Mutating a nanobody against a Cro/CI family transcriptional regulator

The target is a transcriptional regulator of the Cro/CI family, possibly a single domain of it: MNENEGGRKVEVLINDLLAERQMSLRELARLSGIEPSNLSNLANGKRQKIYLEHIERIADALEIDDISRILKLNRK

Starting nanobody, numbered sequentially along the chain: QVQLQESGGGLVQAGGSLRLSCAASGRTDDINSMGWFRQAPGTEREFVAAIAWDRGSTYYADSVKGRFTISIDKAKNTVYLQMNSLKPEDTAVYYCAAVLKYSSDSGDRYWGQGTQVTVSS

Computed backbone of the complex, before any changes:
């Protein structure tokens, strides 16, 4: 199935949040308790599956209440 | 390892302009963002501006919004800070910073040596 040809695509915004805060991936891993390699793969779009707990830990670490700051749907 | 070299600092009259440059070398393919911080004597280093490397999104401290513009030239691995309408309170050592996408044993955040900006009235 190729959703990229006419559908919506999930975009992970973790690297944008890190840039906004001038925070390193290592720093976010420490604050969230997520293993650095798992956080890196999530942030850099190398995953097709997302653990809800990871989203919750990132939101807690960054004091975010709106999931759209972490994950966004875009039209192709 | 990423090495950062700032340039463009100097003495300028209030209301004037300066453009800072920061050239990155080494592991530049892994850069997530670059930015500028500043530190005046007797104060803590404070955030000035940042730019996301891939998307190009820009972020500014409230004190510089509308006066400073950050931009990049990816071909030269260089970030710029255009500083207009300078005020004496902008006087500081300006540091370039780079943050990498990946964590490693050699680190994922790097700083330049700093360049002095002095704004006289």
């Amino acid at each position: 199935m190729n959703e990229n040809e006419g559908g919506r695509k999930v975009e992970v915004l973790i690297n944008d949040l890190l840039a906004e805060r001038q925070m390193s991936l290592r720093e976010l891993a420490r604050l969230s308790g997520i293993e650095p390699s798992n956080l890196s793969n999530l942030a850099n779009g190398k995953r097709q599956k997302i653990y809800l707990e990871h989203i919750e830990r990132i939101a807690d670490a960054l004091e975010i209440d709106d999931i759209s700051r972490i994950l966004k749907l875009n039209r192709k | 390892q990423v090495q950062l070299q700032e340039s463009g600092g100097g003495l300028v009259q209030a209301g004037g302009s300066l453009r800072l440059s920061c050239a990155a070398s080494g592991r530049t393919d892994d850069i997530n963002s670059m930015g500028w911080f500043r530190q005046a004597p007797g104060t803590e280093r404070e955030f000035v501006a940042a730019i996301a490397w891939d998307r190009g999104s820009t972020y500014y401290a409230d004190s510089v919004k509308g006066r400073f513009t950050i931009s990049i030239d990816k071909a030269k691995n260089t970030v710029y800070l255009q500083m207009n309408s300078l005020k004496p309170e902008d006087t500081a050592v300006y540091y370039c910073a780079a943050v990498l996408k990946y964590s490693s044993d050699s680190g994922d955040r790097y700083w330049g040596q700093g360049t002095q900006v002095t704004v006289s009235s």

All structures here are computed, and every change in binding is a prediction rather than a measurement.

The first step mutates Ser104 to Ala in the nanobody's CDR3, where the serine's backbone hydrogen-bonds to target Arg26. Predicted binding is stronger, and this becomes the working design. Ala104 only grazes Arg26, and binder Ser103 and Asp108 each lose a hydrogen bond. However, binder Tyr102 leaves target Asn44 and settles against Leu25, Arg26 and Pro36, which may explain the gain.

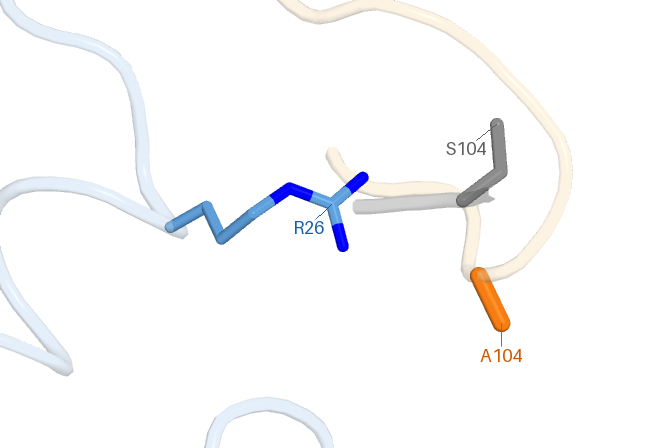
Ser104 to Ala beside Arg26, with the old side chain gray, the new one orange and target residues blue. In every panel, a dashed line is a polar contact in that particular model; a bond that most other predictions lack is treated as absent in the text.

Step 2 takes Arg55 to Tyr in CDR2. The arginine forms salt bridges with target Glu11 and Asp16. The variant is predicted to bind much more weakly. Tyr55 finds no lasting contact, and binder Asn32 loses its hydrogen bond to target Asn15. A neutral ring probably cannot replace a positive charge at this acidic patch.

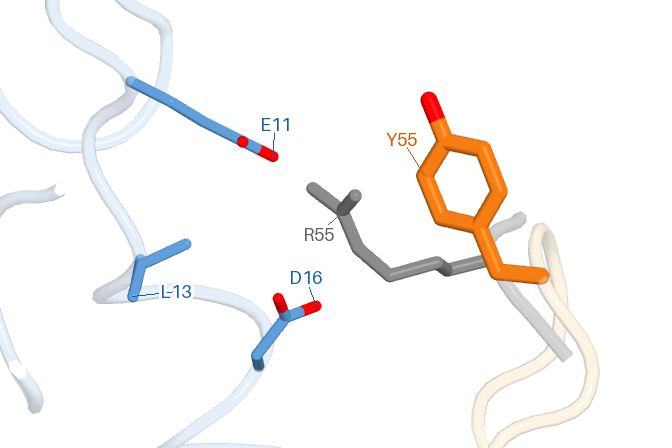
Arg55 to Tyr, with target Glu11, Leu13 and Asp16.

Next is Ser33 to Asn in CDR1, where the serine rests on target Ala19 and hydrogen-bonds to Gln22. This is predicted to be very damaging. Asn33 keeps Ala19 but loses the bond, and binder Val99 also parts from Gln22. The longer side chain seems to fit poorly beside the glutamine.

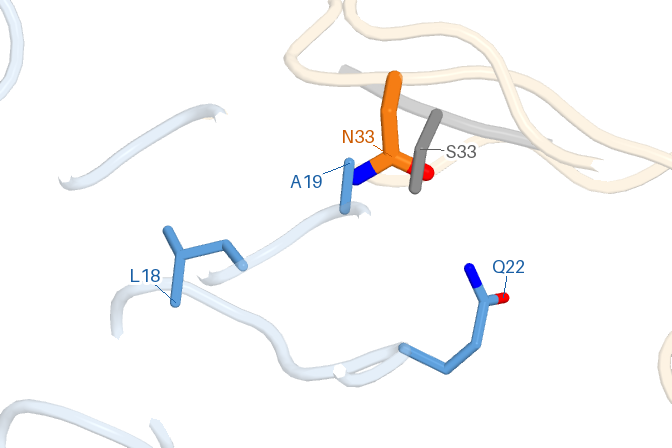
Ser33 to Asn, with target Leu18, Ala19 and Gln22.

Step 4 mutates Tyr102 to Gly, removing a CDR3 ring that lies against target Leu25, Arg26, Pro36, Ser37 and Ser40. Predicted binding is far weaker. Glycine only brushes Leu25 and Ser40, and binder Ser103 loses its backbone bond to Arg26. The ring likely both covers this surface and steadies the loop.

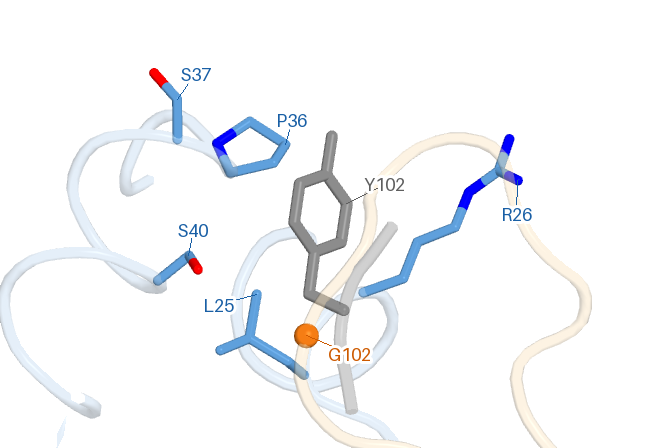
Tyr102 to Gly, with target Leu25, Arg26, Pro36, Ser37 and Ser40.

Step 5 combines Ala52 to Phe with Tyr102 to Lys. Ala52, in CDR2, sits at the edge of target Asp16 and Ala19, while Tyr102 covers the patch around Leu25. The pair is predicted to impair binding severely. No reliable arrangement of the complex emerges, so crowding at 52 and loss of the ring at 102 both remain possible causes.

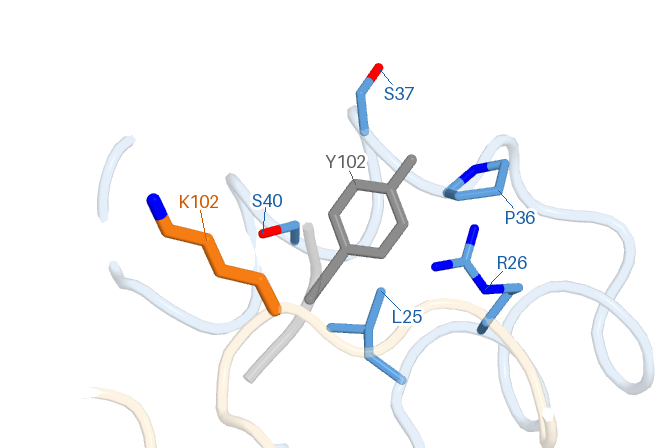
Tyr102 to Lys, overlaid on the earlier design's pose, with target Leu25, Arg26, Pro36, Ser37 and Ser40.

In step 6 the mutation is Asn32 to Tyr. This CDR1 asparagine lies against target Asn15 and hydrogen-bonds to its backbone. Predicted binding is weaker. Tyr32 reaches instead to target Leu18, Ala19 and the Met23 backbone, and binder Ser33 and Ala104 gain hydrogen bonds. These additions apparently do not make up for the lost bond to Asn15.

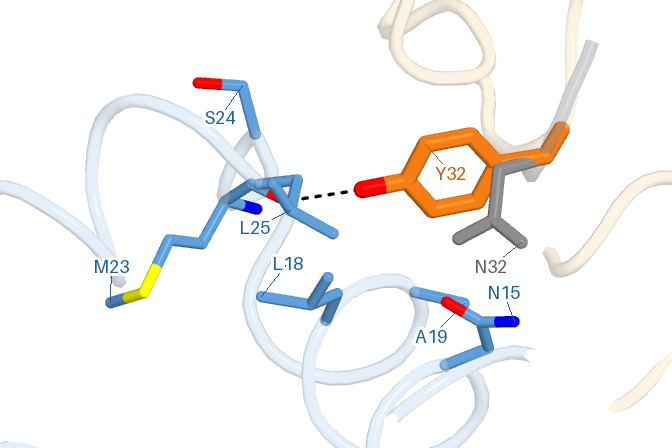
Asn32 to Tyr, with target Asn15, Leu18, Ala19, Met23, Ser24 and Leu25.

Step 7 pairs Asn32 to Tyr with Tyr102 to Val, changing the residues that meet target Asn15 and the Leu25 patch. The variant is predicted to bind far more weakly, and its placement on the target is uncertain. The drop exceeds that for Tyr32 alone, suggesting that valine is a poor stand-in for the ring.

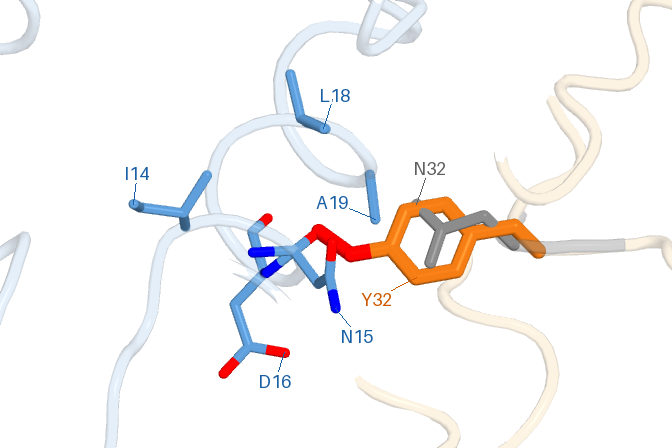
Asn32 to Tyr in the double mutant, with target Ile14, Asn15, Asp16, Leu18 and Ala19.

Step 8 tries Tyr102 to Asp, placing a negative charge where the ring touches target Arg26 and its neighbors. The change is predicted to be very harmful. Asp102 makes no stable contact, and binder Asp108 loses its packing on target Ser24 and its salt bridge with Arg26. The site seems to need broad coverage that a short carboxylate cannot give.

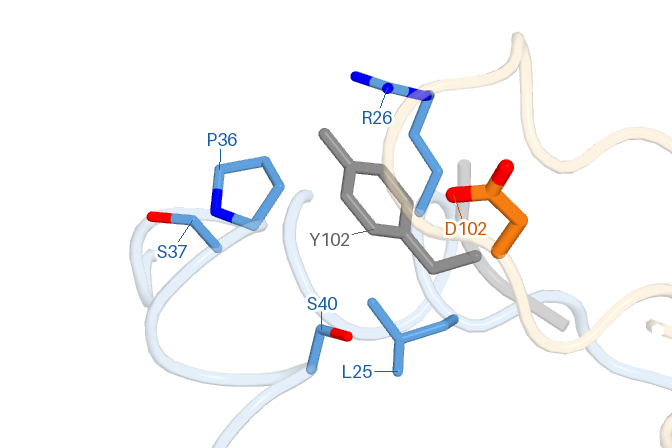
Tyr102 to Asp, with target Leu25, Arg26, Pro36, Ser37 and Ser40.

Asn32 to Thr follows, replacing the amide that bonds to the backbone of target Asn15. This is predicted to impair binding. Thr32 holds no consistent contact. Although polar, it is probably too short to make the same bond.

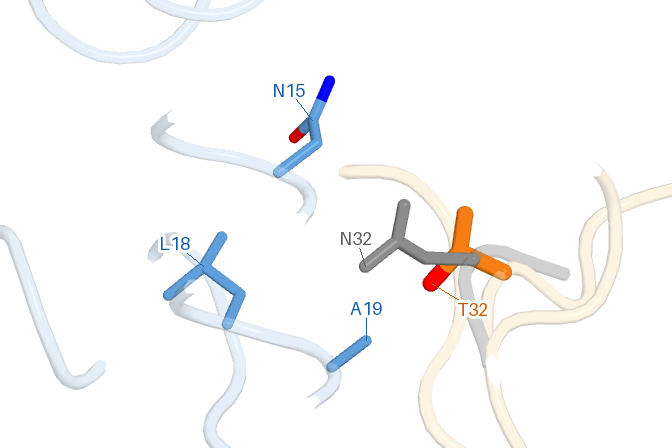
Asn32 to Thr, with target Asn15, Leu18 and Ala19.

Step 10 mutates Asn32 to Phe, putting a nonpolar ring at the same contact with target Asn15. The variant is predicted to bind more weakly. Phe32 lies against Asn15, Leu18 and Ala19 but cannot donate a side-chain hydrogen bond. Tyr, Thr and Phe all lose the Asn15 bond, so it likely matters more than extra packing.

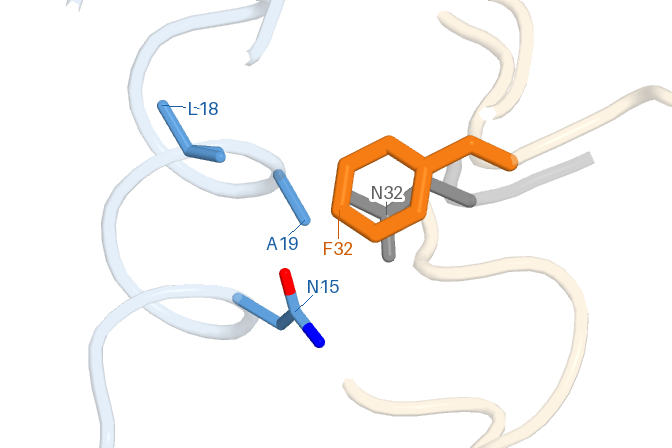
Asn32 to Phe, with target Asn15, Leu18 and Ala19.

Step 11 makes Ser33 to Thr and Ser103 to Thr. Ser33 meets target Ala19 and Gln22, and the Ser103 backbone bonds to Arg26. Together they are predicted to be highly damaging. Thr103 keeps its bond, whereas Thr33 loses the one to Gln22, and binder Ala50 and Val99 slip off that glutamine. This hints at crowding by the methyl at 33, though neither mutation is tested alone.

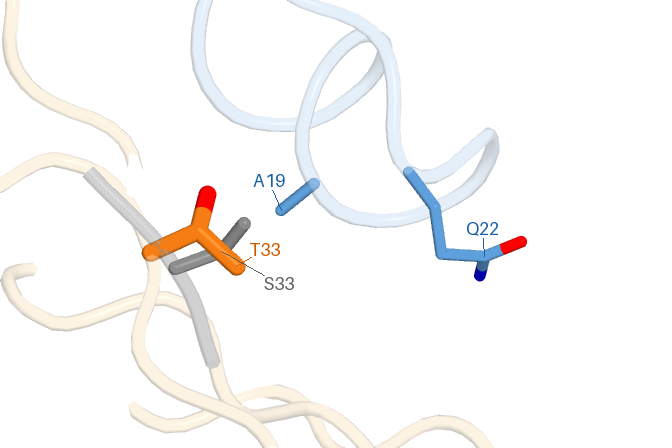
Ser33 to Thr, with target Ala19 and Gln22.

Step 12 is Val99 to Thr in CDR3, where valine sits against target Gln22 and Ser24. Predicted binding is much weaker. Thr99 keeps neither contact despite its similar shape, which suggests that the spot needs a nonpolar side chain. Binder Asp108 regains a hydrogen bond to Ser24, as in several other weaker variants, so that bond appears to offer little compensation.

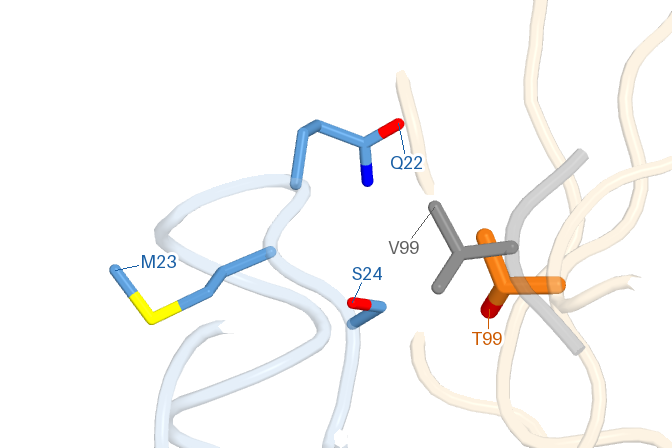
Val99 to Thr, with target Gln22, Met23 and Ser24.

Step 13 changes Ser106 to Ala, at a CDR3 position whose backbone hydrogen-bonds to target Arg26. The mutation is predicted to be tolerated, with binding about the same, and the working design keeps its serine. Ala106 only skims Arg26, so the bond seems dispensable.

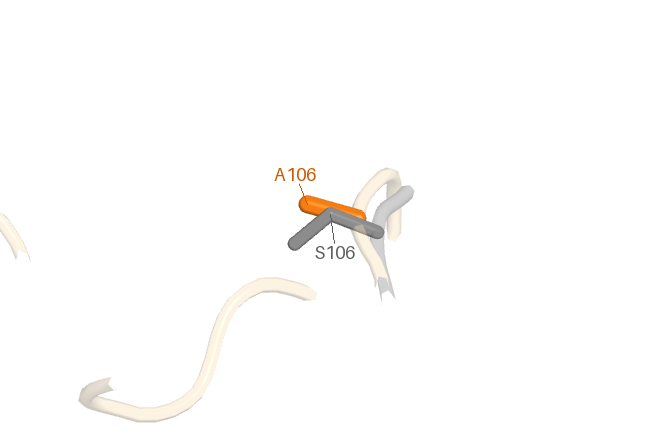
Ser106 to Ala, with no target residue close enough to be drawn.

Step 14 joins Ser33 to Leu with Asp108 to Tyr. Ser33 bonds to target Gln22, while Asp108, in CDR3, lies against Ser24 and pairs its charge with Arg26. The variant is predicted to bind much more weakly. It cannot be placed on the target with confidence. Added bulk beside Gln22, the missing charge, or both could be responsible.

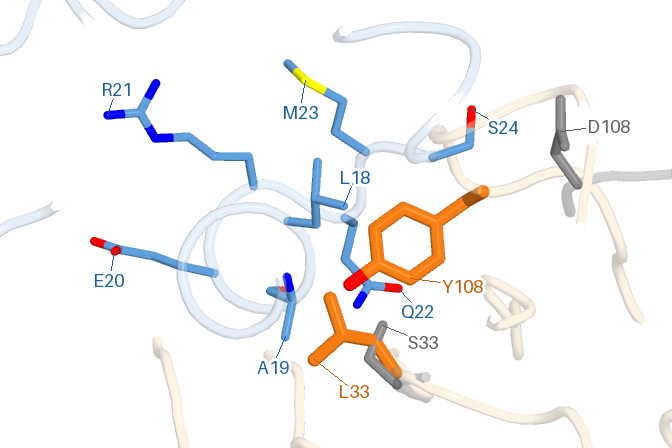
Ser33 to Leu and Asp108 to Tyr, overlaid on the earlier design's pose, with target Leu18 through Ser24.

Tyr102 to Leu comes next, offering an aliphatic side chain to the target surface spanning Leu25, Arg26 and Pro36. It is predicted to be very harmful. Leu102 makes only a glancing contact with Leu25. Hydrophobicity alone seems insufficient without the reach and flat face of the ring.

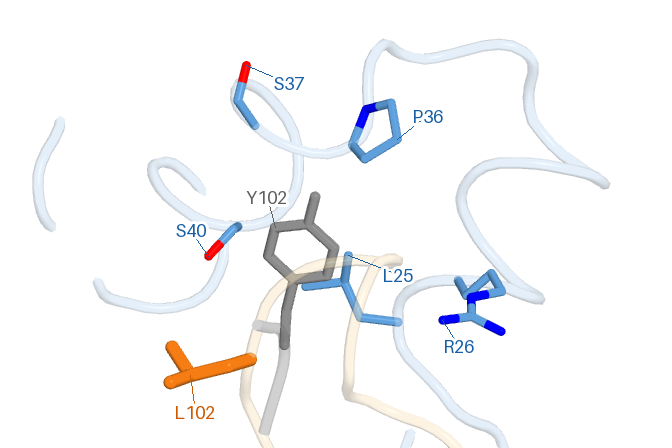
Tyr102 to Leu, with target Leu25, Arg26, Pro36, Ser37 and Ser40.

Step 16 makes two CDR2 mutations, Arg55 to Leu and Tyr59 to Met. Arg55 bridges target Glu11 and Asp16, and Tyr59 rests on Ala19 and Glu20. Predicted binding is far weaker. Leu55 still touches Asp16 but forms no salt bridge, and Met59 scarcely reaches Glu20. Either loss may contribute.

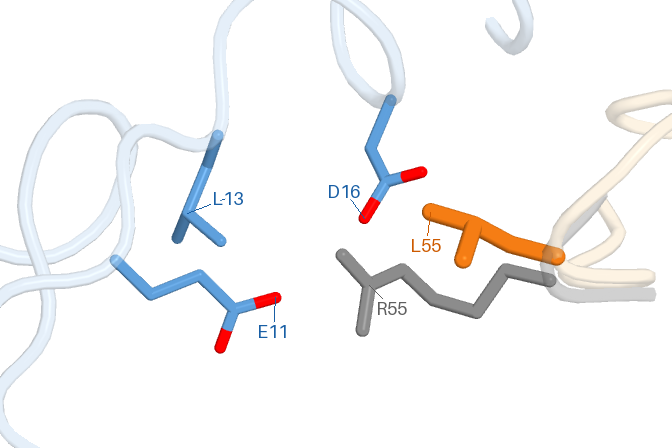
Arg55 to Leu, with target Glu11, Leu13 and Asp16.

Step 17 combines Arg55 to Phe, at the target's acidic patch, with Ala104 to Asn, at the fringe of target Arg26. The pair is predicted to impair binding greatly. Asn104 stays as peripheral as the alanine, while Phe55 hardly meets Glu11 and Asp16. The lost salt bridges are the likelier cause, in line with Tyr55, though this pair does not isolate them.

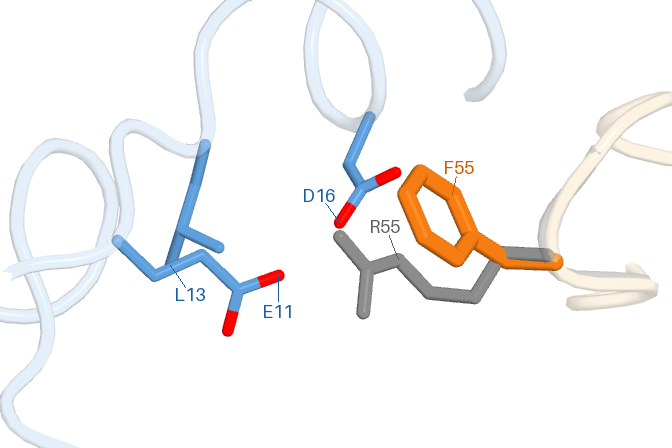
Arg55 to Phe, with target Glu11, Leu13 and Asp16.

Step 18 mutates Met34 to Asn in CDR1 and Ser106 to Gly in CDR3. Met34 lightly touches target Gln22, and the Ser106 backbone bonds to Arg26. The pair is predicted to improve binding, and both mutations enter the working design. Neither new residue makes much contact, but the backbone of binder Gly35 now hydrogen-bonds to Gln22, and binder Tyr59 bonds to the backbone of target Asp16. A subtle resettling of the loops may be the reason, and the credit cannot be assigned to either mutation.

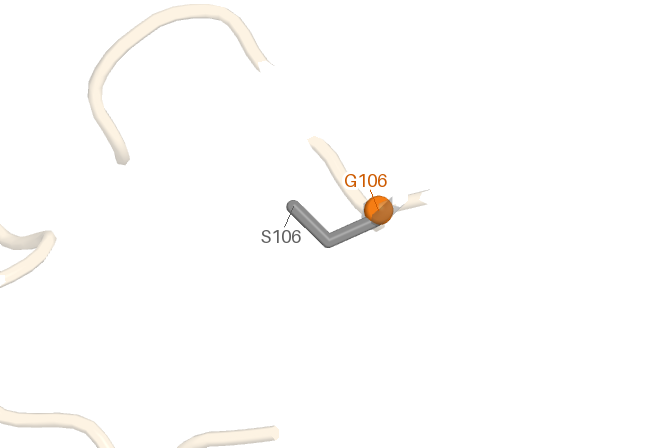
Ser106 to Gly, with no target residue near enough to be shown.

The best design carries Met34 to Asn, Ser104 to Ala and Ser106 to Gly. It is predicted to bind much more tightly than the starting nanobody, with moderate confidence in the modelled interface. Its sequence is: QVQLQESGGGLVQAGGSLRLSCAASGRTDDINSNGWFRQAPGTEREFVAAIAWDRGSTYYADSVKGRFTISIDKAKNTVYLQMNSLKPEDTAVYYCAAVLKYSADGGDRYWGQGTQVTVSS

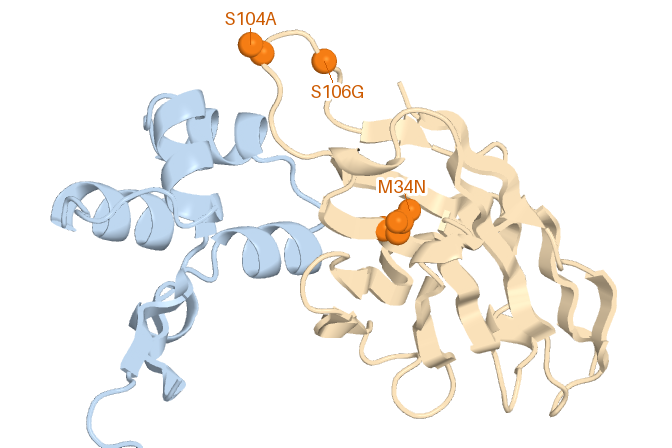
The final complex, with the target pale blue, the binder pale orange and side chains that differ from the start as orange spheres.

For this target, the predictions favor a close fit around its Gln22. The binder supplies a small hydrogen-bonding Ser33 and a nonpolar Val99, supported by Phe37, Phe47, Ala50 and the Gly35 backbone. To either side, they favor a positive Arg55 for target Glu11 and Asp16, and the broad ring of Tyr102 across target Leu25, Arg26 and Pro36. Binder Asn32 is preferred, probably for its amide's bond to the backbone of target Asn15. Binder Tyr59 and the negative Asp108 also look worth keeping, although each is changed only alongside another mutation.

The predictions argue against larger residues at binder position 33, a polar one at 99, neutral ones at 55, smaller nonaromatic ones at 102, and giving up the hydrogen bond at 32 for more packing. The room for change lies at 34, 104 and 106, which have little direct contact in the final design and may act by letting neighboring residues sit better on the target.